The target is a DUF7674 family protein from Ruminococcus.

Target sequence: MNVLQLDKNDCAKMLAERLPDGKRLYSGHMEMYGEVLLHVLVGEMINIPLTELLKADKEHEMIRLYCEVIGEMWRNGDEDVVNAVEVSVLEYLTDNSEAWQCFGRHISHDFRCYINNVFIPANANYLNAEKLKGK

Starting minibinder sequence: SIDPRRVKRRIFNVAYERGHVLVVEQKEAGNLDLEKIEEEVIDLIKKRYKGAIEVFEKNGDEDSVEFLRESFDDFVDEVIEKIKKLA

All structures described here, and all gains, losses and neutral effects, are computed rather than measured.

The first design combines the binder mutations R9G and V24I, both in helix 1, and is a far poorer predicted binder than the starting sequence. Glycine gives up the contact of R9 with target E79 and its salt bridge to target D80. I24 still meets target Y33 but no longer M32, and binder H20 loses its hydrogen bond to the Y33 backbone. Either mutation could be responsible.

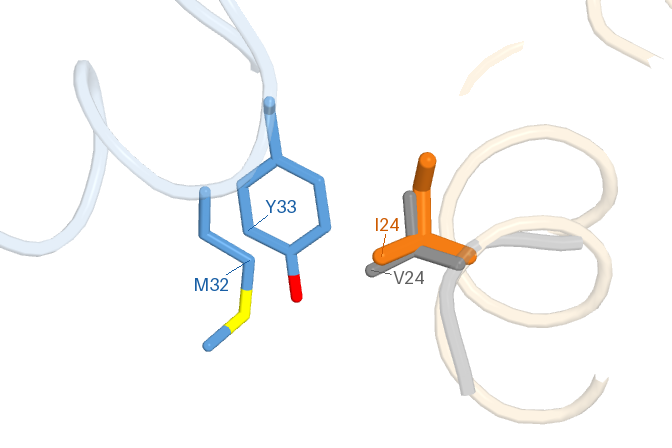
Binder mutation V24I beside target M32 and Y33, with the old side chain in gray, the new one in orange and target residues in blue. Here and below, any dashes link polar atoms that lie close in one sampled model; the text goes by what most predictions agree on, which may be fewer bonds.

E35D and K58L, in binder helix 2, together score above the starting sequence. Binder position 35 has no stable target contact with either acid, while L58 just reaches target N125. So faint a contact does not clearly explain the gain, and neither mutation can be credited alone. This design becomes the parent sequence.

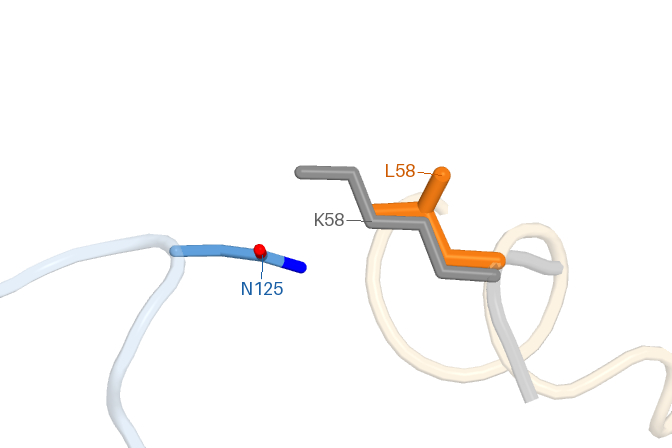
Binder mutation K58L near target N125.

A52Q is predicted to be harmless, though no improvement. A backbone hydrogen bond between binder A52 and target Y126 gives way to a glancing contact with target A122, and binder V55 leaves target N125. These helix 2 contacts appear dispensable. The parent sequence is kept.

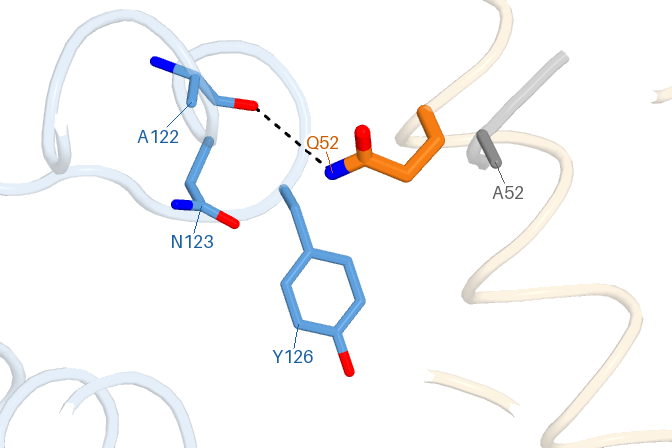
Binder mutation A52Q with target A122, N123 and Y126.

A design carrying R6K and V55S ranks about level with the parent sequence and is not adopted. Binder K6 still rests against target E79, without the salt bridge that arginine makes. Binder position 55 trades its contact with target N125 for a hydrogen bond to the backbone of target A124, suggesting that a small polar side chain also fits here.

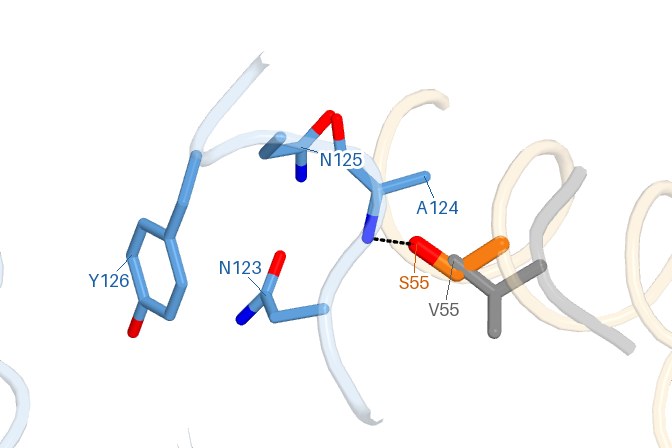
Binder mutation V55S with target residues N123 to Y126.

The pair E17Q and V21D is computed to be strongly unfavorable. The binder cannot be placed reliably on the target, so any explanation rests on the parent sequence. There, binder E17 hydrogen bonds to the backbone of target L38, H39 and V40, and binder V21 lies against target Y33. A carboxylate suits a cluster of backbone NH groups better than a neutral amide does, and aspartate puts a charge beside an aromatic ring, so both mutations may contribute.

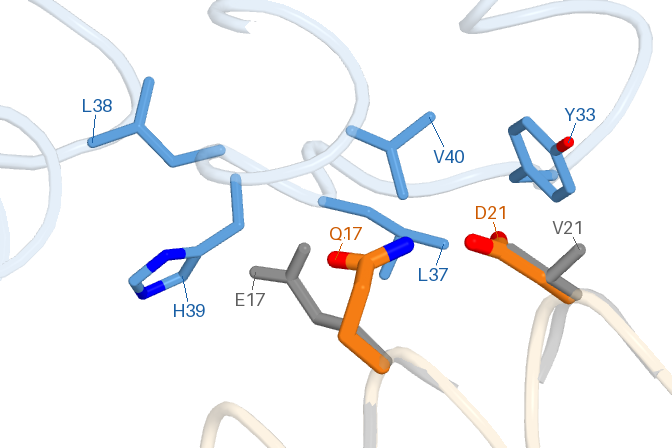
Binder mutations E17Q and V21D, overlaid on the parent sequence's pose, with target Y33 and L37 to V40.

R6K alone scores about the same as the parent sequence and is not carried forward. Lysine again keeps contact with target E79 while losing the salt bridge, which implies that this charge pair adds little.

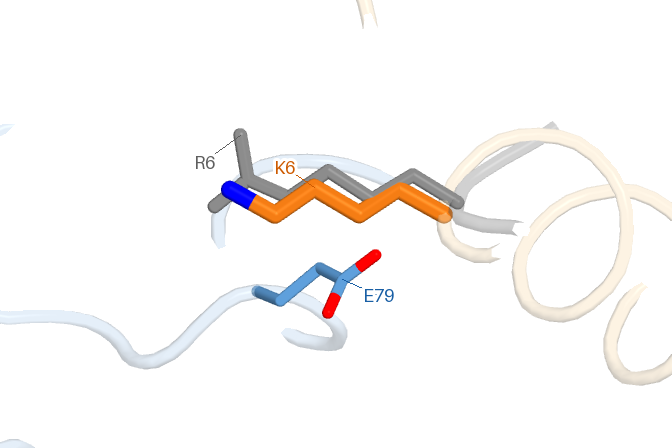
Binder mutation R6K beside target E79.

V24L ranks far worse than the parent sequence. Leucine still touches target M32 and Y33, but binder H20 loses its hydrogen bonds to target E35 and the Y33 backbone, and binder Y16 no longer lies against target E35. The larger side chain probably nudges this part of helix 1 out of position. The same backbone bond disappears in the design containing V24I, consistent with a site sized for valine.

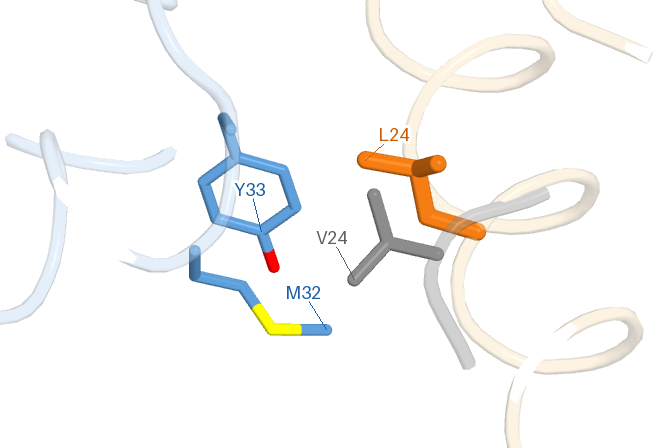
Binder mutation V24L with target M32 and Y33.

Together, R9L and R48F are predicted to be very harmful. Binder L9 stays against target E79 but cannot form the salt bridge to D80. Binder R48 pairs with target E91, whereas F48 finds no lasting contact. Hydrophobic side chains seem poor partners for these acids, although the two effects are not separated.

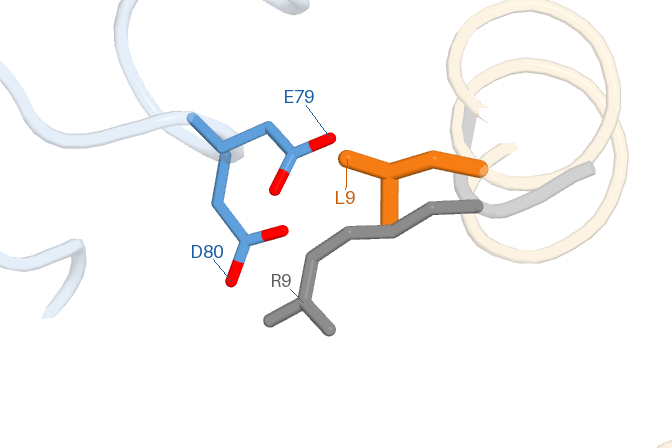
Binder mutation R9L with target E79 and D80.

With V14L and E17Y, the design scores far below the parent sequence. No dependable binding mode emerges. Tyrosine is unlikely to reproduce the hydrogen bonds from binder E17 to the target backbone, and leucine may crowd target H39, against which binder V14 sits.

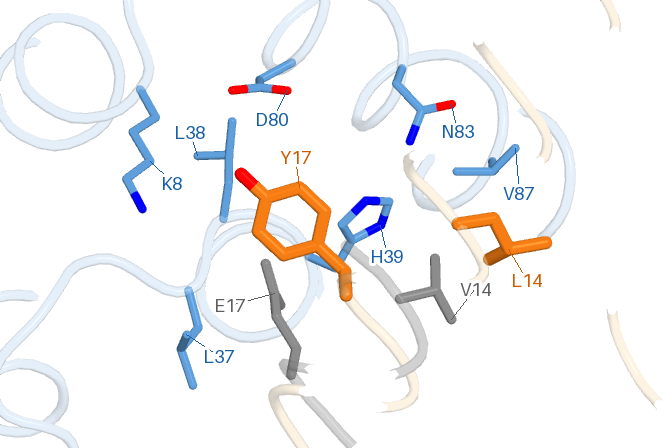
Binder mutations E17Y and V14L among target residues including L37, L38, H39 and N83.

Introducing E54I and L58Y gives a much poorer predicted binder, whose position on the target is uncertain. In the parent sequence, both binder residues only graze target N125, so their contacts do not account for a loss of this size.

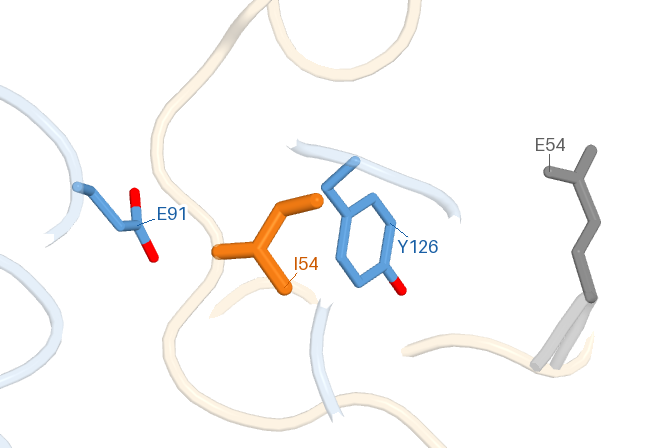
Binder mutation E54I, overlaid on the parent sequence's pose, with target E91 and Y126.

N13K combined with V24L is computed to be highly unfavorable, and the modelled complex is unreliable. Binder N13 hydrogen bonds to target D80, and lysine may be too long to replace it despite its complementary charge. Because V24L is already very harmful alone, the effect of N13K remains unknown.

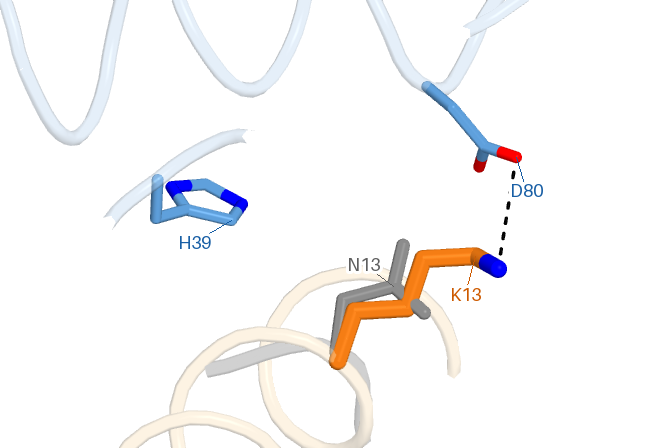
Binder mutation N13K with target H39 and D80.

The design with R9S and L58F ranks far worse than the parent sequence. Binder S9 only brushes target D80, where arginine forms a salt bridge, and F58 loses the light contact with target N125. The binder also shifts, and its H20 loses the hydrogen bond to target E35. This again suggests that the acidic patch favors a long, positive side chain, although each replacement of R9 comes with a second mutation.

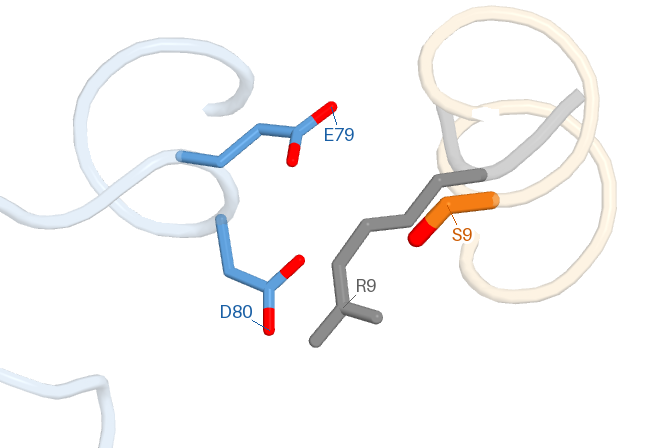
Binder mutation R9S with target E79 and D80.

H20F and E54F are jointly predicted to be very harmful, leaving no well-defined placement for the binder. In the parent sequence, H20 nestles among target Y33, E35 and L37 and hydrogen bonds to E35 and the Y33 backbone. Phenylalanine keeps a ring but lacks the nitrogens for those bonds. That is a plausible cause, though E54F may share responsibility.

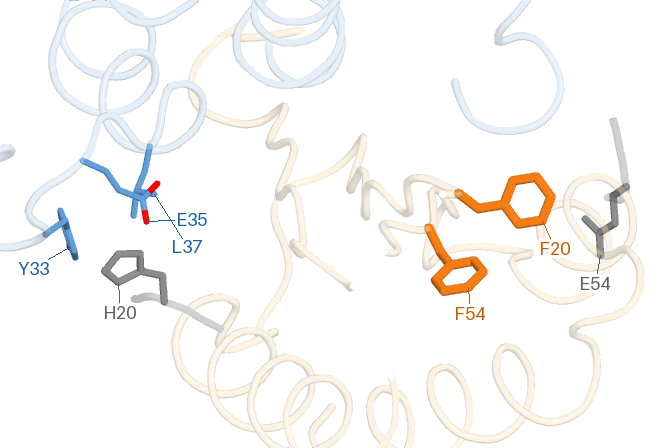
Binder mutations H20F and E54F, overlaid on the parent sequence's pose, with target Y33, E35 and L37.

R48L with E54Y scores far below the parent sequence, and its contacts cannot be assigned with confidence. Leucine cannot keep the salt bridge from binder R48 to target E91. Replacing binder E54 with a less polar residue again accompanies a large loss, which its marginal contact with target N125 leaves unexplained.

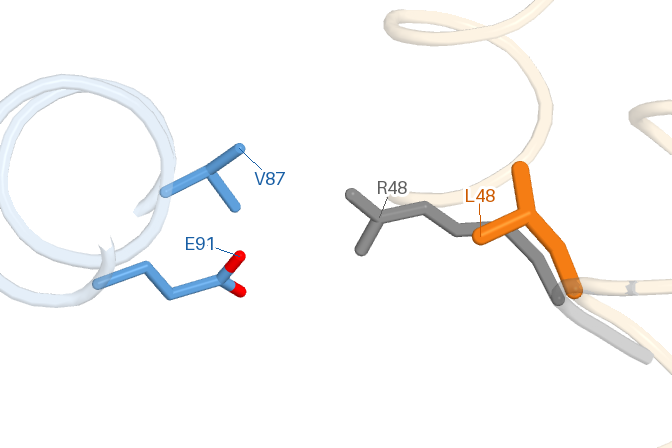
Binder mutation R48L, overlaid on the parent sequence's pose, with target V87 and E91.

The single mutation R10G, in helix 1, yields a better predicted binder. R10 rests on and hydrogen bonds to target N83 and forms a salt bridge with target E86, whereas glycine only skims N83. Meanwhile, binder L58 replaces V55 against target N125. The contacts offer no clear reason for the gain, though removing a bulky side chain may let the binder settle more comfortably. This design becomes the parent sequence.

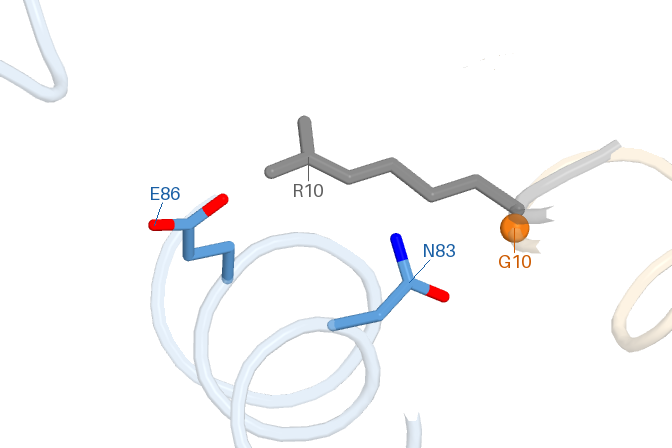
Binder mutation R10G with target N83 and E86.

The binder reversions D35E and L58K rank about level with the new parent sequence. Position 35 still makes no stable target contact, and as K58 loosens its contact with target N125, binder V55 returns there. The earlier pair of mutations thus seems to matter little once G10 is present. The parent sequence is retained.

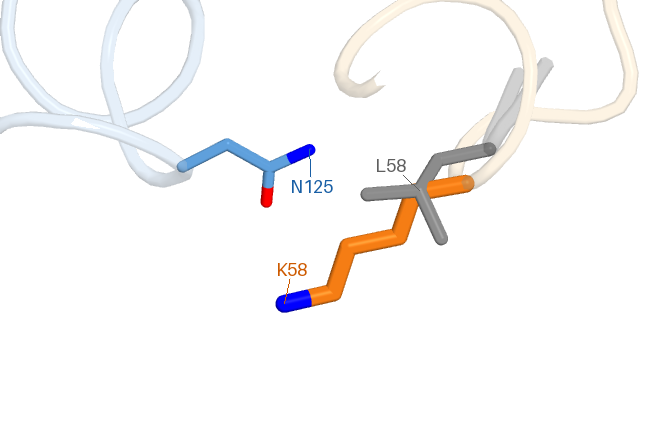
Binder mutation L58K near target N125.

The best design overall carries R10G, E35D and K58L. It ranks better than the starting sequence, and its interface is predicted with confidence.

Final sequence: SIDPRRVKRGIFNVAYERGHVLVVEQKEAGNLDLDKIEEEVIDLIKKRYKGAIEVFELNGDEDSVEFLRESFDDFVDEVIEKIKKLA

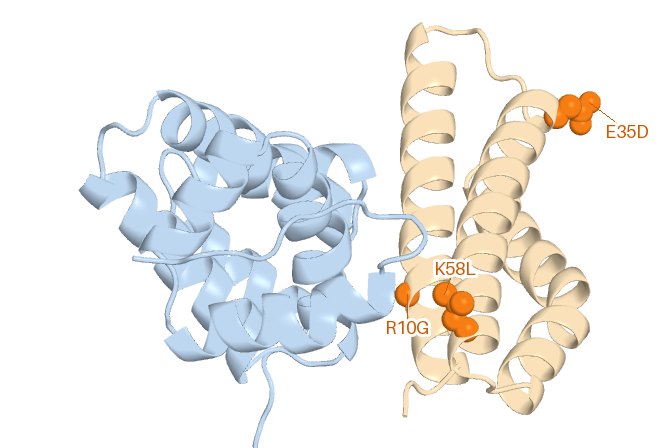
The whole final complex, with the target in pale blue, the binder in pale orange and side chains that differ from the start as orange spheres.

The predictions favor an interface carried mainly by binder helix 1. It offers a carboxylate at position 17 to the backbone of target L38, H39 and V40, and a hydrogen-bonding histidine at position 20 to target Y33 and E35. Compact valines at binder positions 14, 21 and 24 meet target H39 and Y33, while binder N13 and Y16 hydrogen bond to target D80 and E35, respectively. Arginines answer the target's acids, with binder R9 at E79 and D80 and, from helix 2, R48 at E91. Apart from V24, these preferences are inferred from paired mutations or, for Y16, from contacts alone.

Glycine is favored over arginine at binder position 10, so not every salt bridge is worth keeping. Binder positions 6, 52 and 55 tolerate the mutations tried, and position 58 accepts leucine or lysine alongside G10. The predictions argue most directly against enlarging V24. With less certainty about each individual mutation, they also disfavor replacing E17 or H20, removing the charge of R9 or R48, and placing hydrophobic residues at position 54 or aromatic ones at position 58.